A phenylalanine on a helix, flanked by hydrophobic and charged side chains, marks the site addressed here on the FAD assembly factor SdhE from Candidatus Pelagibacteraceae. The binder is a 125-residue nanobody, and both chains are numbered sequentially, without an antibody scheme. All structures and outcomes come from computation, not from an assay.

Target sequence: MNKLDAIKRKIKYRSEYRGIKEMDLLLGSFVKKYINIFDYNELLSLYEILEKDDDVIFKWYTGKKENINIPKNKVSDTLKKFKLK

Starting nanobody: QVQLVESGGGSVQAGGSLRLSCAASGSTFETTVYGWFRQAPGKEREGVAALFPGFGFTYYANSVKGRFTVSLDNAKNTVYLQMNSLKPEDTALYYCAAVLHLIRDPLDPAEYAYWGQGTQVTVSA

That phenylalanine, target F58, initially contacts binder T32 in CDR1, F55 in CDR2 and L102 in CDR3. Substitutions are always in the binder, and each design is built from and compared with the working design, the best so far.

Predicted binding with T32V+I103L worsens. Binder T32 rests against target F58, while binder I103 only grazes target I20. Valine removes a hydroxyl and leucine moves a branch point, but the variant has no reliable pose to explain the loss. The starting nanobody remains the working design.

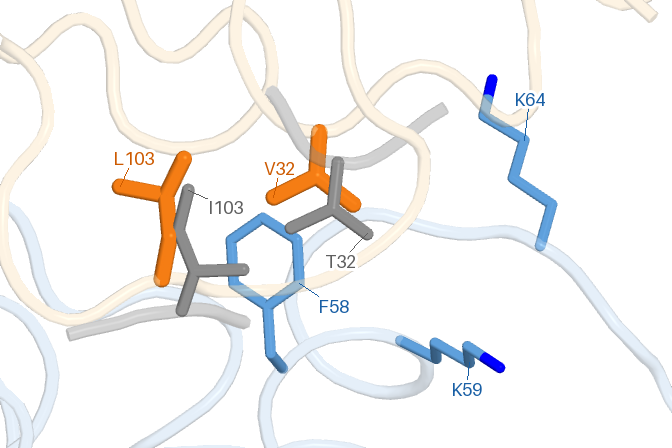
T32V+I103L is shown near target F58, K59 and K64, with old side chains gray, new ones orange and target residues blue. Throughout, dashed lines are the polar contacts of just the one model drawn; the discussion ignores those that don't recur across predictions.

Predicted affinity for the T31V+F52L+P53D variant goes up. Binder V31 keeps the backbone hydrogen bond to target K64, and L52 adds target F58 to its contact with E22. Where proline only brushed K64, binder D53 packs against it and forms a salt bridge. Charge pairing plausibly helps, although no substitution is isolated. All three are carried forward.

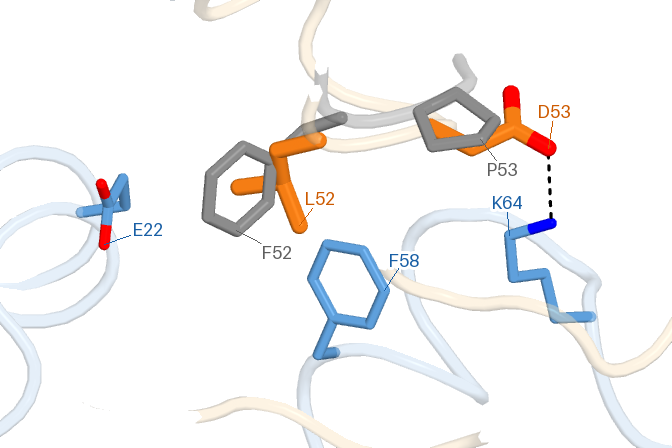
F52L+P53D is shown with target E22, F58 and K64.

The computed verdict on F55L is greatly improved binding. The phenylalanine spreads across target E22, M23, L26, F58, Y61 and T62, whereas leucine contacts only the aromatic F58 and Y61. The smaller hydrophobic side chain may fit with less crowding, so broader contact need not mean a better fit. L55 joins the working design.

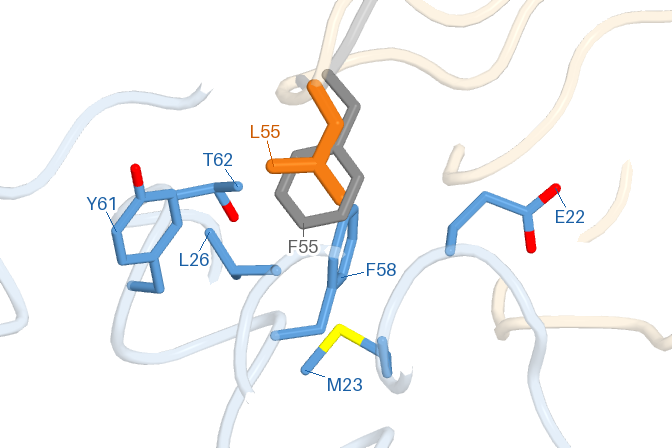
F55L is shown among target E22, M23, L26, F58, Y61 and T62.

With F29L+F57W+L102N in place, the target is predicted to be engaged far worse than by the working design, and the pose is uncertain. Binder L102 ordinarily nestles among target I20, M23, D54 and F58, where polar asparagine may fit poorly. Tryptophan could also crowd target E22, L25 and L84, the partners of binder F57. Binder F29 has only a marginal contact to lose.

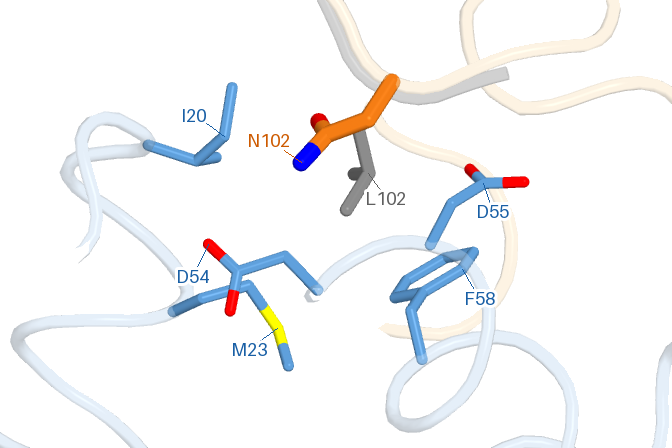
L102N is overlaid on the earlier pose beside target I20, M23 and F58.

As long as L55K+L102I is included, the binder is expected to underperform the working design by a wide margin. No dependable pose emerges. Lysine brings charge to a position facing target F58 and Y61, and isoleucine branches closer to the backbone than binder L102, so either could disturb packing.

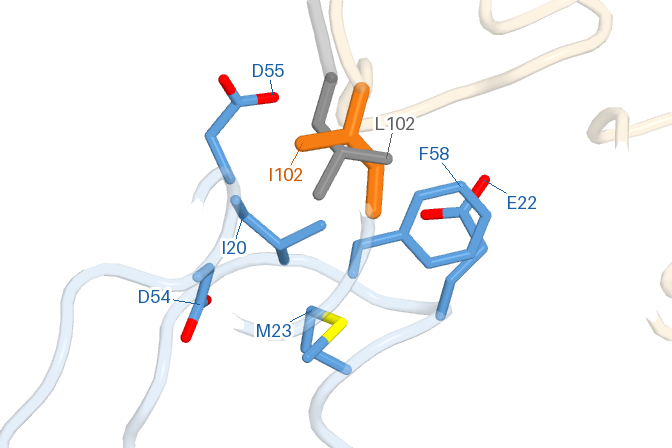
L102I is shown with target I20, M23, D54 and F58.

The modelled outcome of T32S+G54N+L55F is a large loss of binding. Yet contacts are added: binder S32 hydrogen-bonds to target D55, binder N54 meets target T62, and binder E30 forms a salt bridge with target K59. These do not explain the loss, but restoring the bulky F55 reverses an earlier gain and probably contributes.

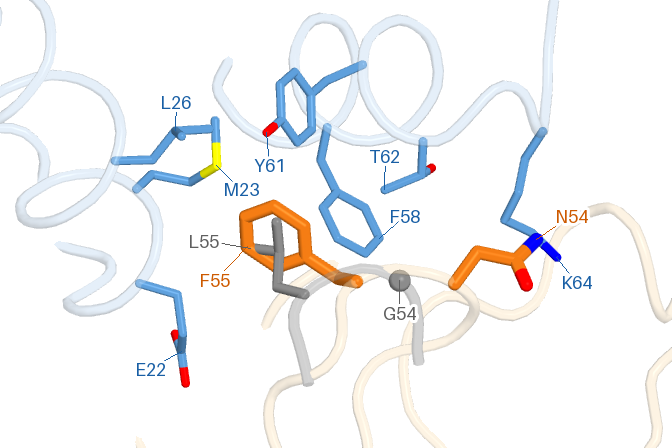
G54N+L55F is shown with target F58, Y61 and T62.

Predicted binding with G54I+L102S worsens sharply, leaving no trustworthy pose. Serine is probably too small and polar to replace leucine against target I20, M23 and F58. Isoleucine also adds bulk where binder G54 skims target T62.

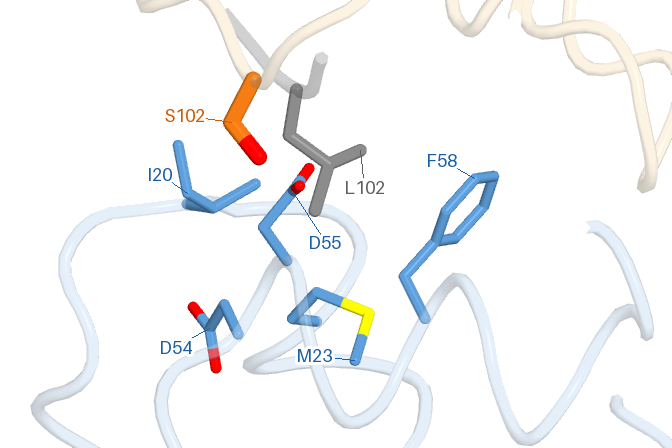
L102S is superimposed on the earlier pose near target I20, M23 and F58.

Predicted affinity for the T32L+L102V variant goes down steeply. Both original residues contact target F58, and the substitutions enlarge one while shortening the other. Packing around that ring may suffer, although the variant cannot be placed reliably.

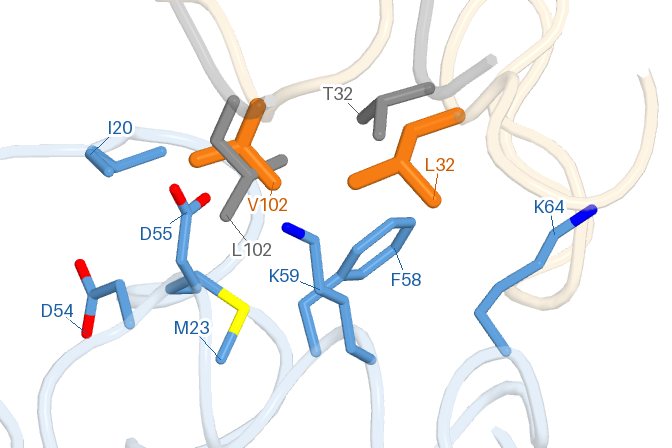
T32L+L102V is shown with target I20, M23, F58 and K59.

The computed verdict on L102K is greatly reduced binding, with no settled pose. This design isolates binder L102, which combines side-chain packing with a backbone hydrogen bond to target D55. Although target D54 and D55 are acidic, lysine is no substitute, suggesting that nonpolar fit matters more here than complementary charge.

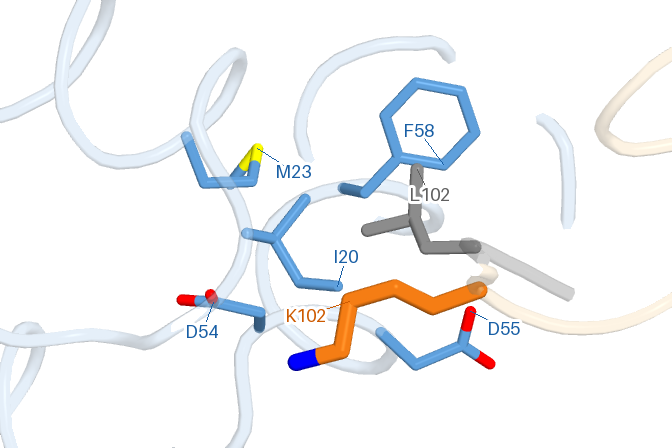
L102K is laid onto the earlier pose beside target D54, D55 and F58.

With F57Y in place, modelled engagement of the target is worse than with the working design. The ring keeps target E22 but loses L25 and L84, and a new contact between binder L55 and target T62 does not compensate. The added hydroxyl probably suits the leucine patch poorly.

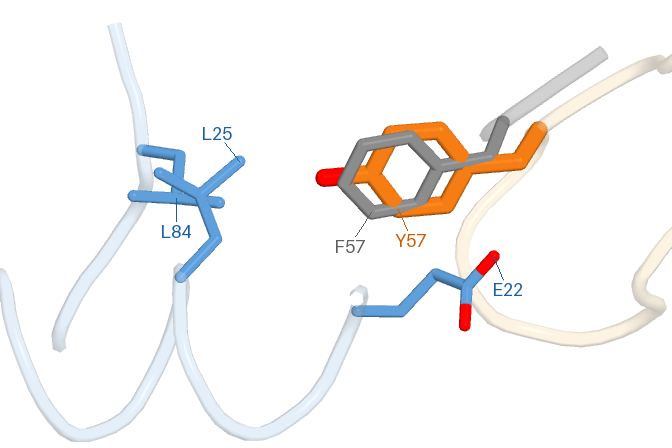
F57Y is shown with target E22, L25 and L84.

As long as F29R+V31I+D53E+L55F is included, the binder is expected to underperform the working design. Target K64 gains a backbone hydrogen bond with binder R29, keeps one with I31 and forms a salt bridge with E53, though the aspartate's packing is lost. Binder F55 again spreads over its broader footprint, a likely but unisolated cause.

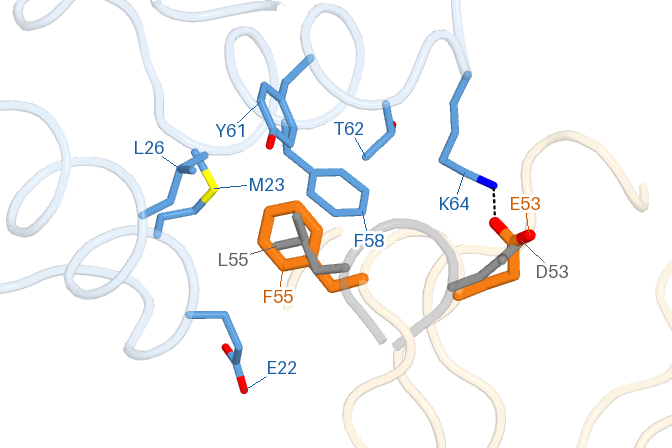
D53E+L55F is shown with target F58, Y61 and K64.

The modelled outcome of F29Q+P106K is a gain in binding. Binder Q29, like the phenylalanine, only grazes target K64. Binder P106 has no persistent contact, whereas K106 forms a salt bridge with target E22. That pairing is the likelier explanation, but neither substitution is tested alone. Both enter the working design.

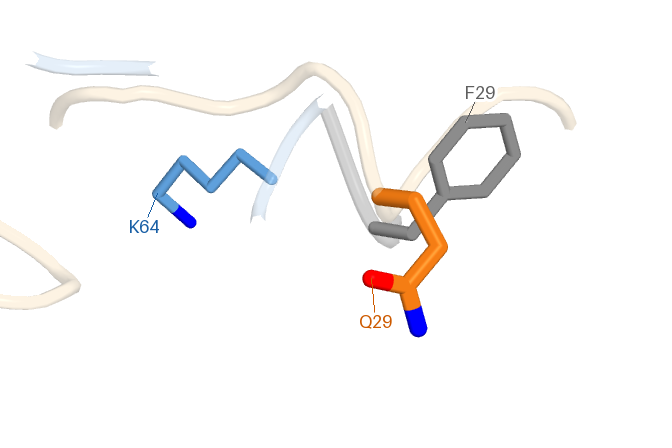
F29Q is shown beside target K64.

Predicted binding with V31A+D53G+L55G+L102V worsens greatly, and the pose is unresolved. Every side chain shrinks, removing the charge that pairs with target K64 and trimming the hydrophobic surface around target F58. The glycines may also loosen CDR2.

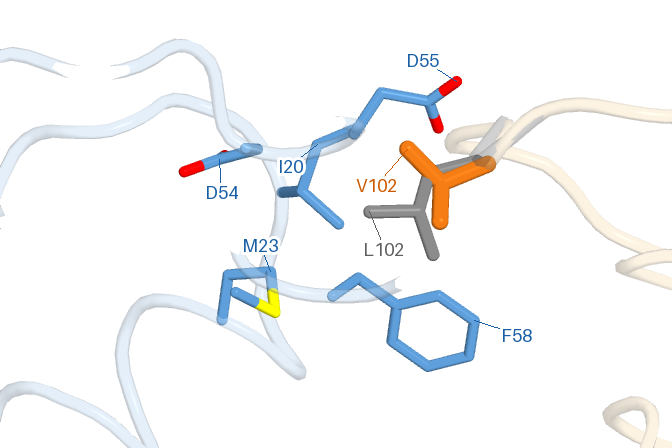
L102V is overlaid on the earlier pose among target I20, M23 and F58.

Predicted affinity for the D53E+T58R+L100K+K106P variant goes down. Binder E53 preserves the contacts with target K64, binder K100 retains the backbone hydrogen bond to target K59, and binder position 58 still makes no lasting contact. The clearest change is that P106 gives up the salt bridge to target E22, consistent with that pairing being useful.

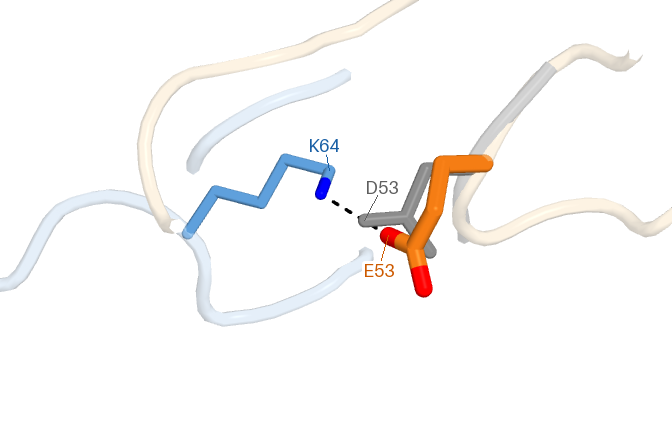
D53E is shown beside target K64.

The computed verdict on Q29F+V31T+D53P+G54A is reduced binding. Binder A54 gains packing against target F58 and T62, but the other three positions all disengage from target K64. Losing the salt bridge and backbone hydrogen bond there appears to outweigh the added packing.

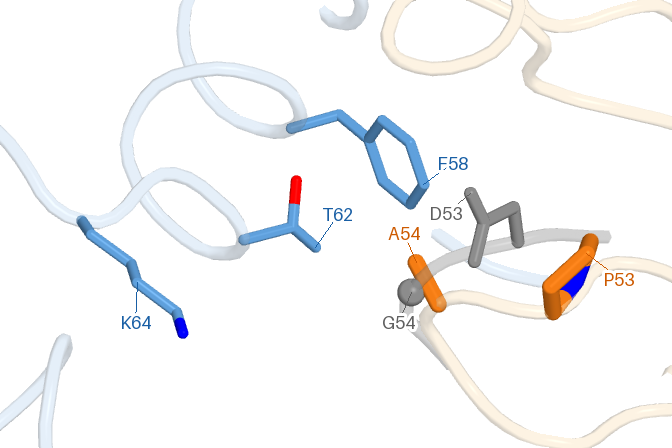
D53P+G54A is shown with target F58, T62 and K64.

With L102H in place, the target is predicted to be engaged far worse than by the working design. No reliable pose is found. A flat, polar imidazole presumably cannot reproduce the fit of leucine against target I20, M23 and F58.

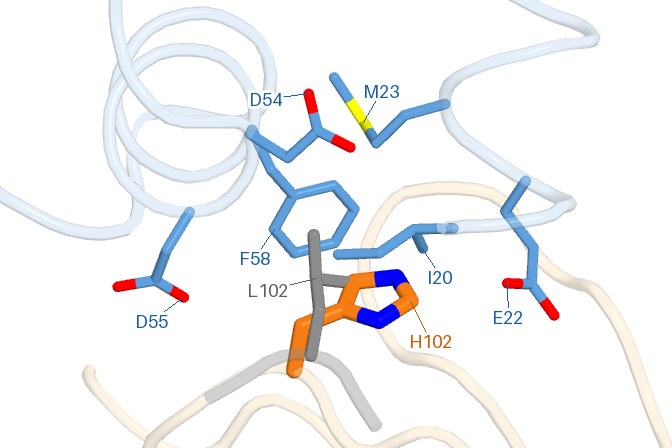
L102H is shown with target I20, M23, D54 and F58.

As long as T32Y+L102M is included, the binder is expected to fall far short of the working design. Binder Y32 keeps target F58, reaches K59 and K64, and hydrogen-bonds to D55. Binder M102, however, retains only target I20 and F58, and the backbone hydrogen bonds from binder positions 100 and 102 disappear. Either substitution could be displacing CDR3.

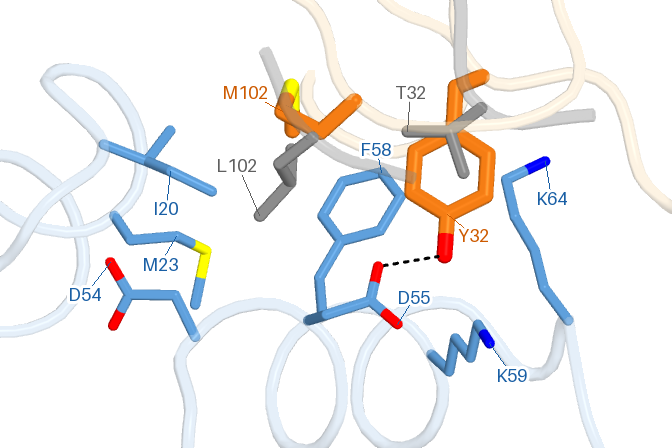
T32Y+L102M is shown with target I20, D55, F58 and K59.

The modelled outcome of Y59D is no real change in binding. Binder Y59 hydrogen-bonds to target E22, whereas aspartate forms a salt bridge with target K21. Like charges also approach, binder D59 near target E22 and binder K106 near target K21, so attraction and repulsion may cancel. The working design keeps Y59.

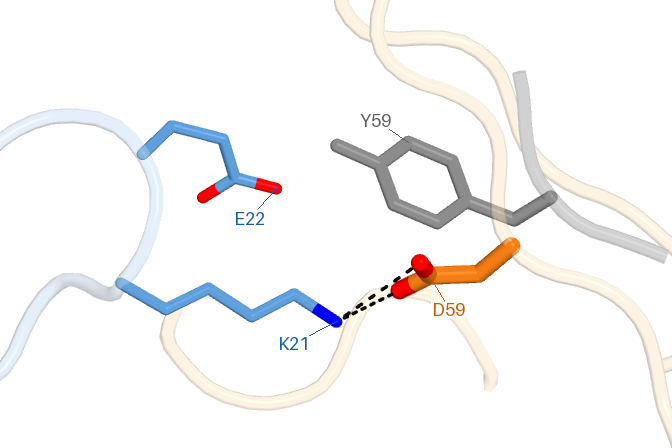
Y59D is shown with target K21 and E22.

Predicted binding with T32V+Y59D+L100Y+I103L improves. Binder V32, Y100 and L103 preserve, respectively, the packing on target F58, the backbone hydrogen bond to K59 and the glancing contact with I20. Binder D59 brings the same mixed electrostatics as before, so the contacts do not explain the gain. T32V+I103L is unfavorable in the starting nanobody and Y59D alone is neutral, which suggests a contribution from Y100 or a dependence on context. All four are retained.

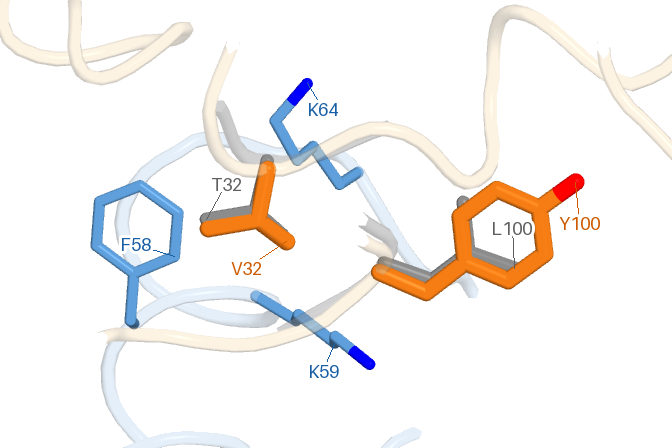
T32V+L100Y is shown with target F58, K59 and K64.

This design is the best overall, with a confidently modelled interface and far better predicted binding than the start. It carries F29Q+T31V+T32V+F52L+P53D+F55L+Y59D+L100Y+I103L+P106K.

Final nanobody: QVQLVESGGGSVQAGGSLRLSCAASGSTQEVVVYGWFRQAPGKEREGVAALLDGLGFTDYANSVKGRFTVSLDNAKNTVYLQMNSLKPEDTALYYCAAVYHLLRDKLDPAEYAYWGQGTQVTVSA

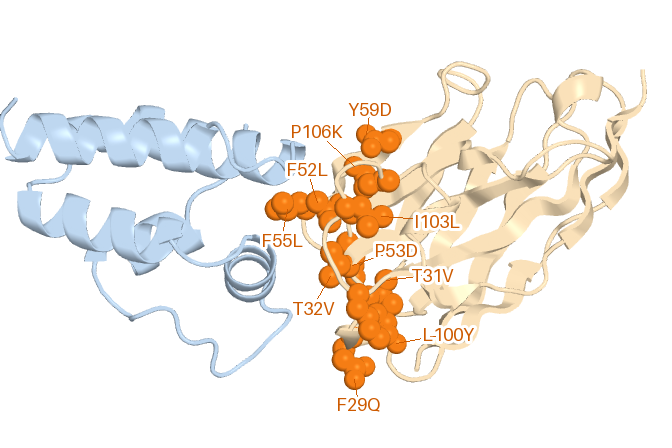
The final complex is shown with the target pale blue, the binder pale orange and side chains that differ from the start as orange spheres.

The predictions favor closely fitted aliphatic side chains around target F58, supplied by binder V32, L52, L55 and L102. The firmest evidence comes from single substitutions: leucine is strongly preferred to lysine or histidine at binder position 102 and to phenylalanine at 55, while phenylalanine is preferred to tyrosine at 57, against target L25 and L84.

Around this core, the favored designs pair an acidic binder residue at 53 with target K64 and a basic one at 106 with target E22, although that evidence comes from combined substitutions. Binder positions 31 and 100 bond through the backbone and keep those bonds with several side chains. The predictions argue against replacing binder L102, even with a similar hydrophobic residue, restoring the ring at 55, adding a hydroxyl at 57, or giving up the flanking salt bridges.